Designing a minibinder against a Lentisphaerota acylphosphatase

The target is an acylphosphatase from Lentisphaerota: MKIQYEAYLVKITGRVTGVGFRYCTRDFVGQFSEVRGYVRNVASGEVEVLLQGKKEHLDVILAWLAHGPSYARVDEIKINIIPLSDELGYFKIK

The starting minibinder is: MSELEEAIELFRVLSEARLRNLIPPDIRIRLYDVEVEGNEIIFRYALSDGDRATFVVTIKEGPTREYTLRLVN

The two are predicted to dock like this:
């Protein structure tokens, strides 16, 4: 059994601000208590999600982020695979 | 080529999830082609209603590698 840890900086554009995206993301990610990082609005129509944790958990989270809450419309997803960091706290809204 | 293979696996999952959310649940989807061309990974889907969907992942080099997934018709 191989356990992989990854860190992704995810930028999502579309109708993703003003639709509960950050709150739904926190609630969904909260199912995976070991995942660290944050979600924040960076501009109108742009949300940034930093995810660090077990790859199998991150893959489930990313699949959910592809749609988000029911009123969201995701137009584009950008992912940077970044180095792991020991300085990340539990997942939170910033 | 394990980094490329990992990216293909990740974006196969993401593109399928996006497509599933864009179409009615009774429409079946089938990935029939994955092509790597230059700085792009191209995923081509056939839909059971006769339509098609293409996703493109653009790879941008930099301090960290950046992947951008977009739907292309």

Every structure here, and every gain, loss or tie, is computed rather than measured.

Problem. Is changing the binder's leucine 14 to phenylalanine predicted to hurt binding?

Solution. Yes, predicted binding suffers. Leu14, on the binder's first helix, rests against the target's helical Leu62 and Ala63. With phenylalanine, the binder cannot be placed reliably on the target. The rigid ring is probably too bulky for a spot that suits a branched aliphatic chain, and Leu14 stays.

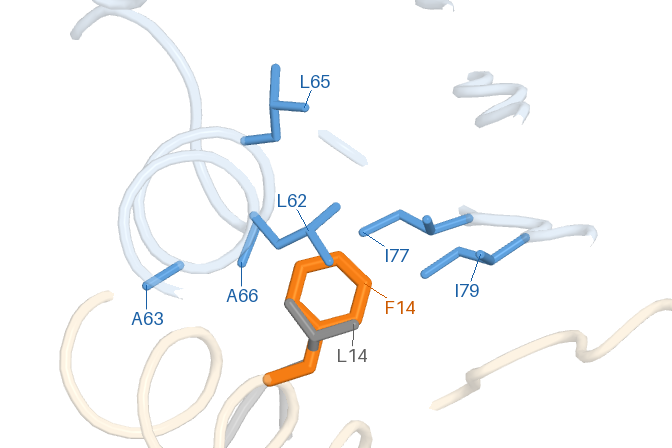
Leucine 14 to phenylalanine near the target's Leu62, Ala63 and Ile79, with the old side chain gray, the new one orange and target residues blue. These views use one predicted model apiece and draw its polar contacts as dashes; some don't hold up in repeat predictions, and the text doesn't count them.

Problem. Is leucine 69 to valine a gain-of-affinity substitution in the model?

Solution. No, it reduces predicted affinity and is dropped. Both residues, on the binder's fourth strand, hydrogen-bond backbone to backbone with the target's Ile77, and the variant even brings binder Leu10 against target Asp59. These contacts do not explain the loss, though the shorter valine may fill the space less well.

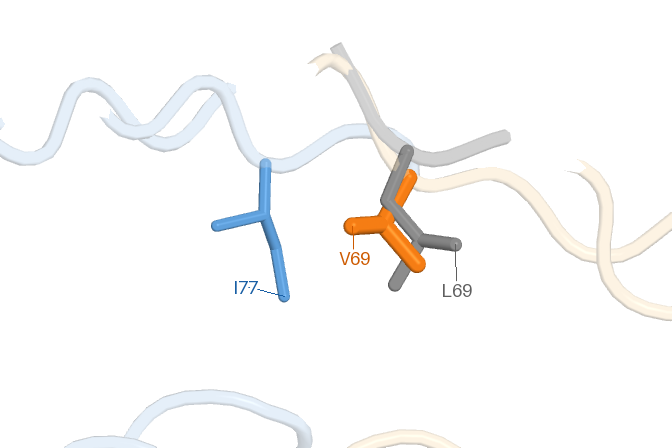
Leucine 69 to valine, beside the target's Ile77.

Problem. Is the tyrosine 67 to phenylalanine variant expected to hold the target more tightly?

Solution. Seemingly not; its predicted grip stays similar. On the fourth strand, either residue pairs its backbone with the target's Ile79 and leans against Ile81. The tyrosine hydroxyl therefore appears to contribute little. A tie does not displace the best design so far, so Tyr67 remains.

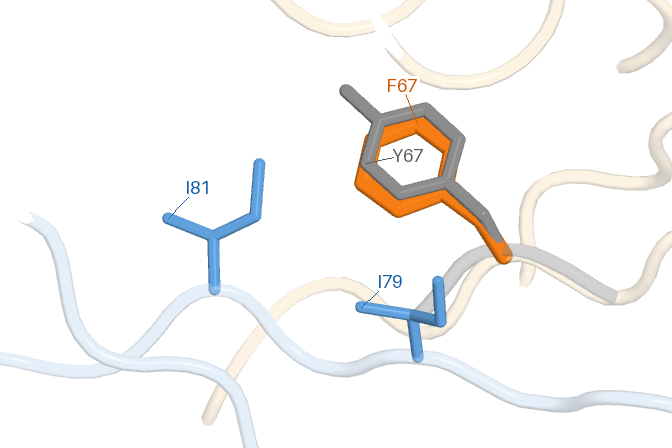
Tyrosine 67 to phenylalanine, with the target's Ile79 and Ile81.

Problem. Does tyrosine 67 to methionine harm modelled binding?

Solution. No, it is essentially neutral and is not kept. Methionine preserves the backbone bond to the target's Ile79 and the contact with Ile81, so a flexible nonpolar chain apparently serves as well as a ring. Elsewhere, binder Glu66 meets target Lys78, and the binder's Glu6 no longer lies near the target's like-charged Glu6, with no clear net benefit.

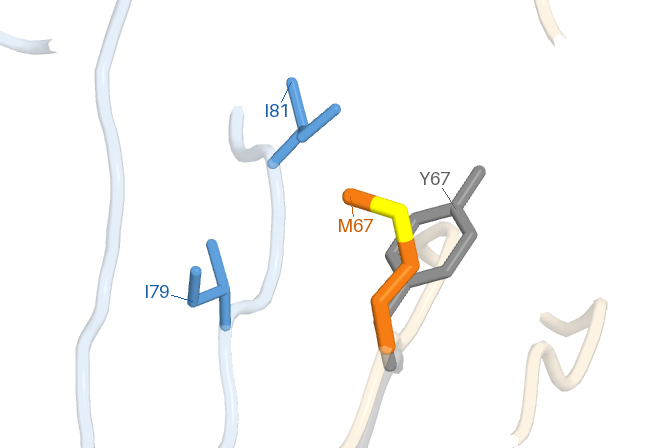
Tyrosine 67 to methionine, with the target's Ile79 and Ile81.

Problem. Does glutamate 66 to phenylalanine raise predicted affinity?

Solution. No, predicted affinity falls sharply, and Glu66 stays. The glutamate, on the fourth strand, lies against the target's Asn80, whereas the variant yields no dependable bound arrangement. A large nonpolar ring may be a poor replacement for an acid beside the target's polar Asn80 and positive Lys78.

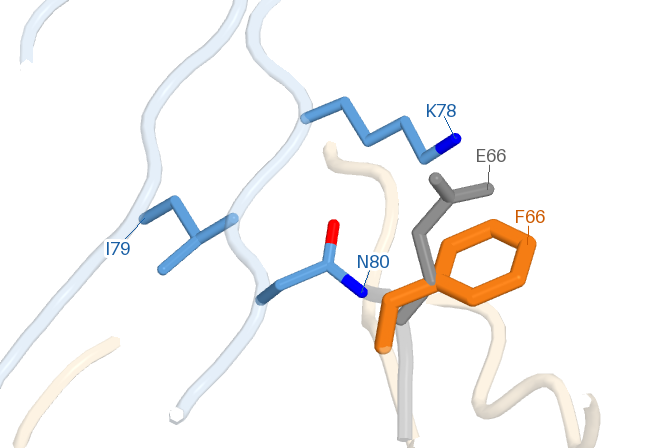
Glutamate 66 to phenylalanine, near the target's Lys78, Ile79 and Asn80.

Problem. Does the glutamate 66 to arginine variant cling more tightly in the model?

Solution. Seemingly not; its predicted grip loosens greatly, and it is discarded. Glutamate's contact with the target's Asn80 again gives way to a complex too uncertain to interpret. Arginine is polar, so polarity alone seems insufficient. Both replacements add bulk and remove a negative charge near the target's Lys78, and either effect could matter.

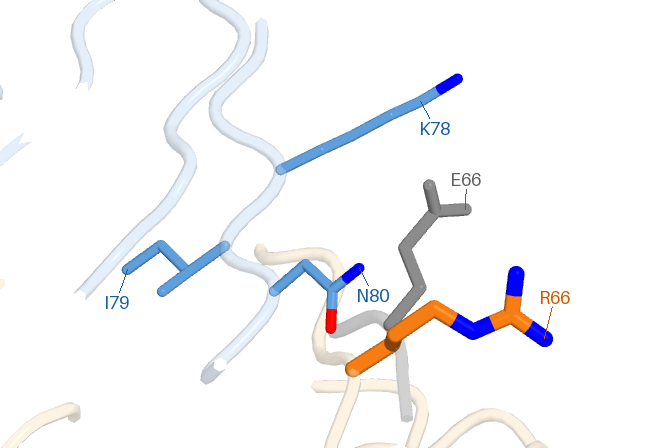
Glutamate 66 to arginine, near the target's Lys78, Ile79 and Asn80.

Problem. Would asparagine 21 to glutamine be expected to weaken binding?

Solution. No, the prediction is about the same, and Asn21 remains. Both amides touch the target's His67 from the first helix, so there seems to be room for the extra carbon. The two Glu6 residues move apart while binder Tyr67 loses touch with target Ile81, changes that may offset each other.

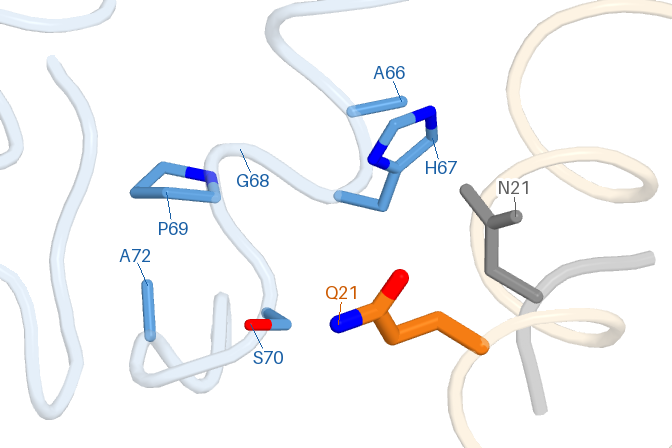
Asparagine 21 to glutamine, by the target's His67, Pro69 and Ala72.

Problem. Is leucine 22 to arginine predicted to increase affinity?

Solution. Yes, predicted affinity improves, and this variant becomes the best design so far. Neither residue at this first-helix position makes a lasting contact with the target in this comparison. The Glu6 pair separates and binder Tyr67 leaves target Ile81, but the same happened in the neutral Gln21 variant, so the contacts leave the gain unexplained.

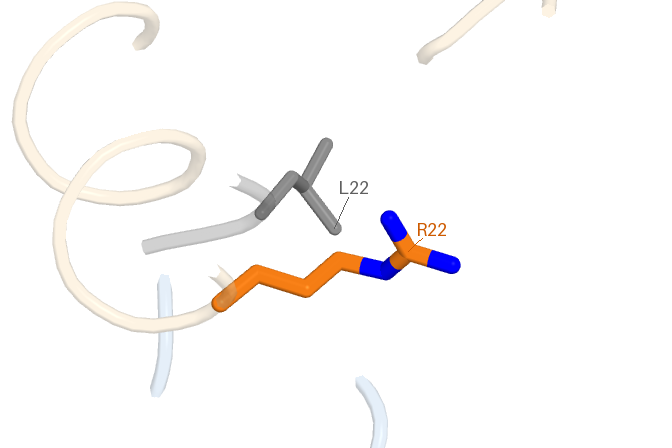
Leucine 22 to arginine, with no target residue near enough to be drawn.

Problem. With Arg22 in place, does glutamate 37 to arginine tighten the modelled hold?

Solution. Seemingly not; the predicted hold is similar, and Glu37 stays. This position on the binder's first strand has no persistent target contact with either residue. Simply making the binder more positive does not appear to help.

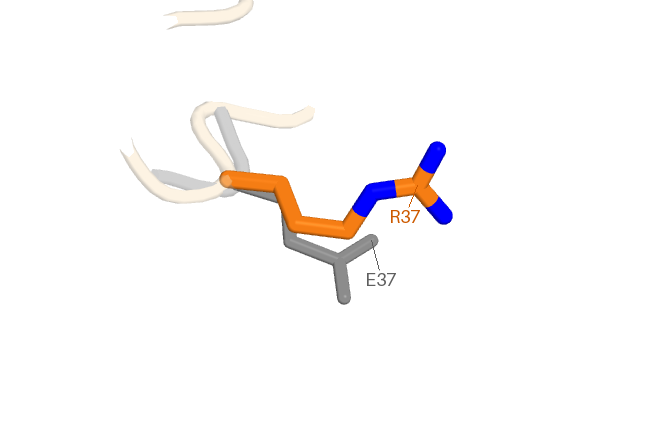
Glutamate 37 to arginine, with no target residue within drawing range.

Problem. Does glutamate 66 to arginine hurt predicted binding in the design that carries Arg22?

Solution. Yes, predicted binding suffers badly, so Glu66 is retained. Here the glutamate touches the target's Lys78 and Asn80, while arginine keeps only Asn80. Binder Arg18 also loses target Ala66, and binder Leu69 no longer nestles against target Ile77. Repulsion from Lys78 is plausible, but the earlier phenylalanine result suggests that losing the acid or adding bulk is costly in itself.

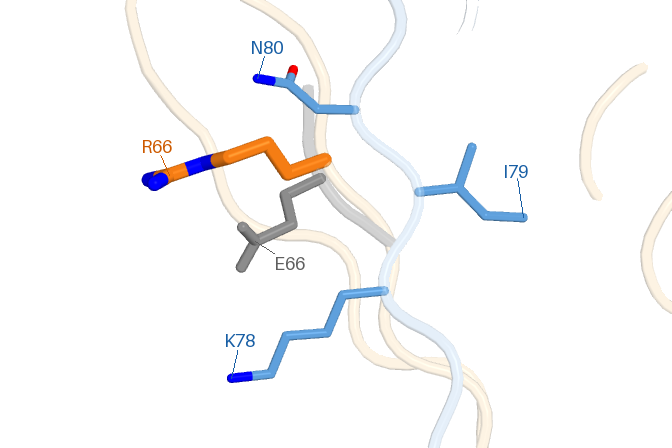
Glutamate 66 to arginine in the Arg22 design, near the target's Lys78, Ile79 and Asn80.

Problem. Is arginine 18 to methionine a gain-of-affinity substitution by computation?

Solution. Yes, predicted affinity improves greatly, making this the best design so far. From the first helix, Arg18 touches the target's Ala66 and Asp75 and hydrogen-bonds to the backbone of Val74 and Asp75. Methionine gives up those bonds but fits against Ala66, Val74, Asp75 and Ile77. This largely nonpolar patch probably prefers an uncharged, flexible chain, since burying a charge is costly.

The helix also appears to settle closer, as binder Ala17 meets target Ala66 and His67, and binder Arg20 meets His67. Binder Leu69 loses its close fit against target Ile77.

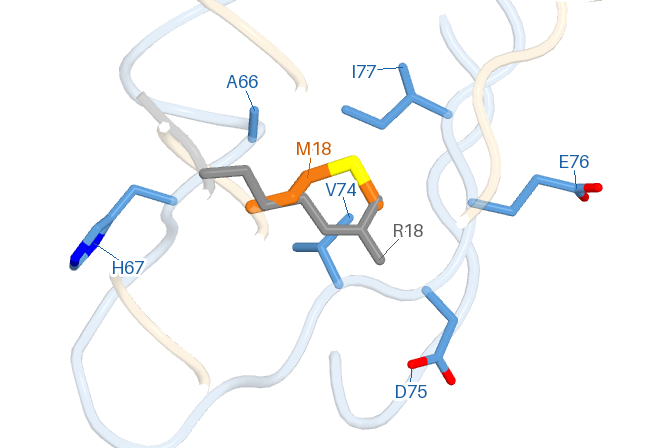
Arginine 18 to methionine, among the target's Ala66, Val74, Asp75 and Ile77.

Problem. With Met18 and Arg22 carried forward, is the asparagine 21 to lysine variant predicted to grip more firmly?

Solution. Seemingly not; the predicted grip is similar, and lysine is not adopted. Asn21 now touches the target's His67 and hydrogen-bonds to the backbone of His67, Pro69 and Ala72. Lysine keeps all this, adds a bond to the Gly68 backbone and touches Ser70, while binder Arg20 loses His67. Extra hydrogen bonds along this loop may simply replace bonds to water.

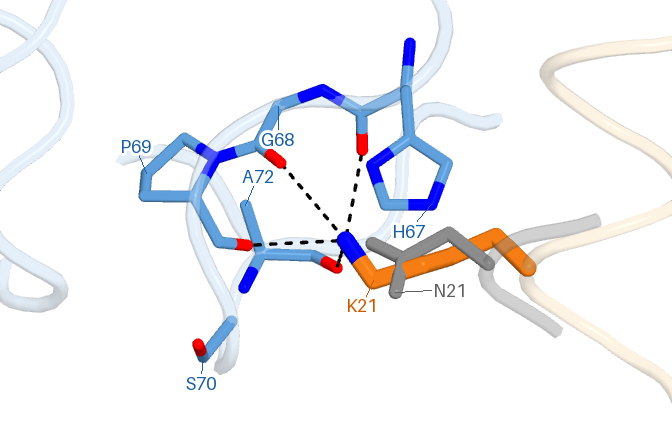
Asparagine 21 to lysine, along the target's His67, Gly68, Pro69, Ser70 and Ala72.

Problem. Does asparagine 21 to histidine damage computed binding?

Solution. No, it is essentially neutral, and Asn21 stays. Histidine retains asparagine's contacts, and it both touches the target's Ser70 and bonds to its backbone. Meanwhile binder Ala17 loses target Ala66 and His67, and binder Arg20 loses His67. The ring may gain on the loop what its neighbors give up on the helix.

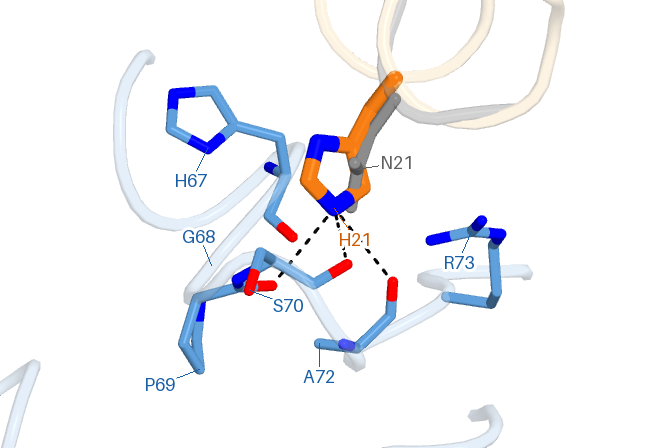
Asparagine 21 to histidine, along the target's His67, Pro69, Ser70 and Ala72.

Problem. Does asparagine 21 to valine bring a predicted gain in affinity?

Solution. No, predicted affinity is about unchanged, and valine is not kept. It still touches the target's His67, but its side chain cannot form asparagine's hydrogen bonds, and binder Arg20 again loses His67. Since neither adding nor removing bonds here shifts the outcome, they probably contribute little.

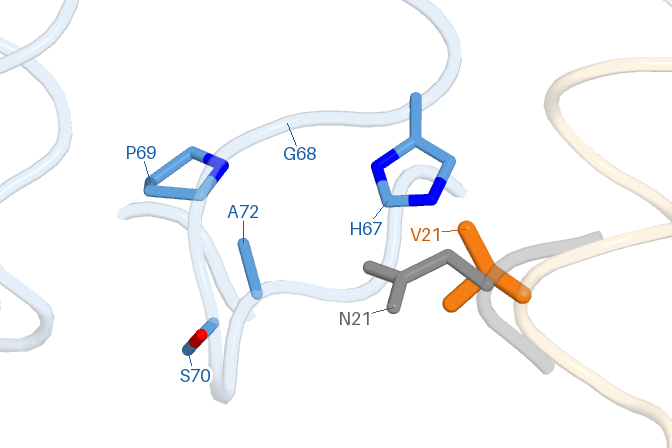
Asparagine 21 to valine, by the target's His67, Pro69 and Ala72.

Problem. Is the phenylalanine 11 to glutamine variant modelled as holding on more tightly?

Solution. Seemingly not; its predicted hold is much the same, and Phe11 remains. The ring, on the first helix, lies against the target's Ile79, which glutamine only grazes. Binder Leu10 also loses target Leu62. That a polar residue is tolerated suggests the ring is not a main anchor.

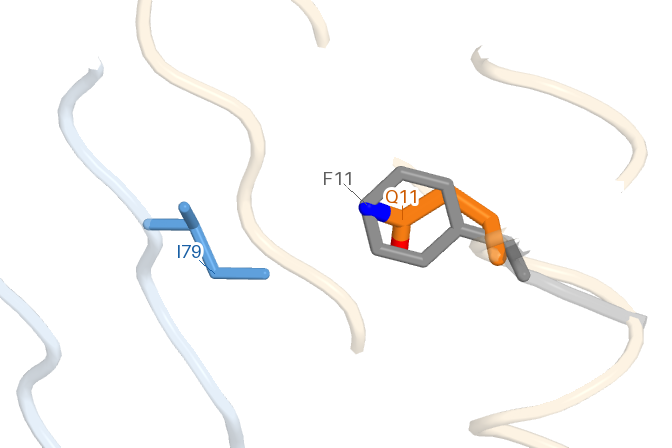
Phenylalanine 11 to glutamine, beside the target's Ile79.

Problem. Is phenylalanine 11 to methionine expected to impair binding?

Solution. No, it is essentially neutral in the prediction, so Phe11 is kept. Methionine just brushes the target's Ile79, where the ring sits more fully. Polar and nonpolar replacements both tie, which suggests that this contact adds little.

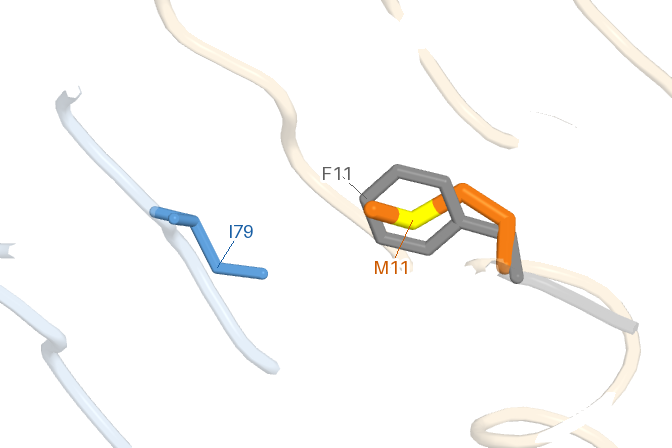
Phenylalanine 11 to methionine, beside the target's Ile79.

The overall best design combines leucine 22 to arginine with arginine 18 to methionine. It is predicted to bind far better than the start, with a confidently modelled interface.

Its sequence is: MSELEEAIELFRVLSEAMLRNRIPPDIRIRLYDVEVEGNEIIFRYALSDGDRATFVVTIKEGPTREYTLRLVN

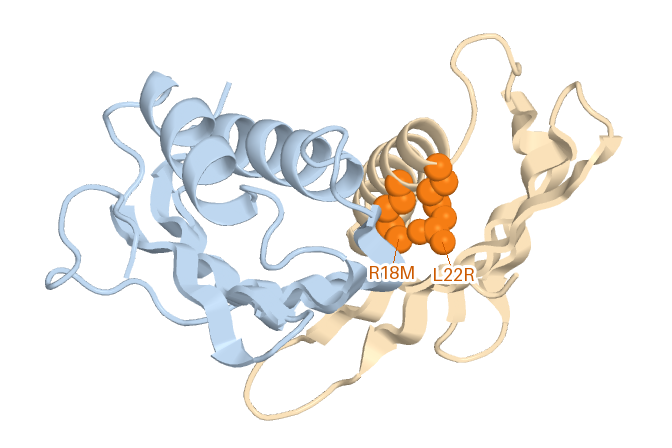
The whole final complex, with the target pale blue, the binder pale orange and the substituted Met18 and Arg22 as orange spheres.

In this complex, binder Arg22 does reach the target. It forms a salt bridge with Asp75, hydrogen-bonds to the Val74 backbone and lies against the like-charged Arg73. These contacts were not evident when Arg22 was introduced, so they may not account for its original benefit.

The predictions favor a binder that lays a helix against the target's helix and runs a strand alongside the target's strand. On the binder's helix, they favor leucine over phenylalanine at 14, facing the target's Leu62, Ala63 and Ala66. Above all, they favor nonpolar methionine over arginine at 18, against Ala66, Val74 and Ile77. Arginine is preferred to leucine at 22.

On the strand side, binder Arg65, Tyr67, Leu69 and Leu71 pair their backbones with the target's Ile81, Ile79, Ile77 and Asp75. Here the predictions favor glutamate at 66, beside the target's Lys78, and leucine at 69. They count strongly against arginine or phenylalanine at 66 and plainly against valine at 69. Binder positions 11, 21, 37 and 67 tolerate every replacement tried, and extra hydrogen bonds from position 21 to the target's loop bring no predicted reward.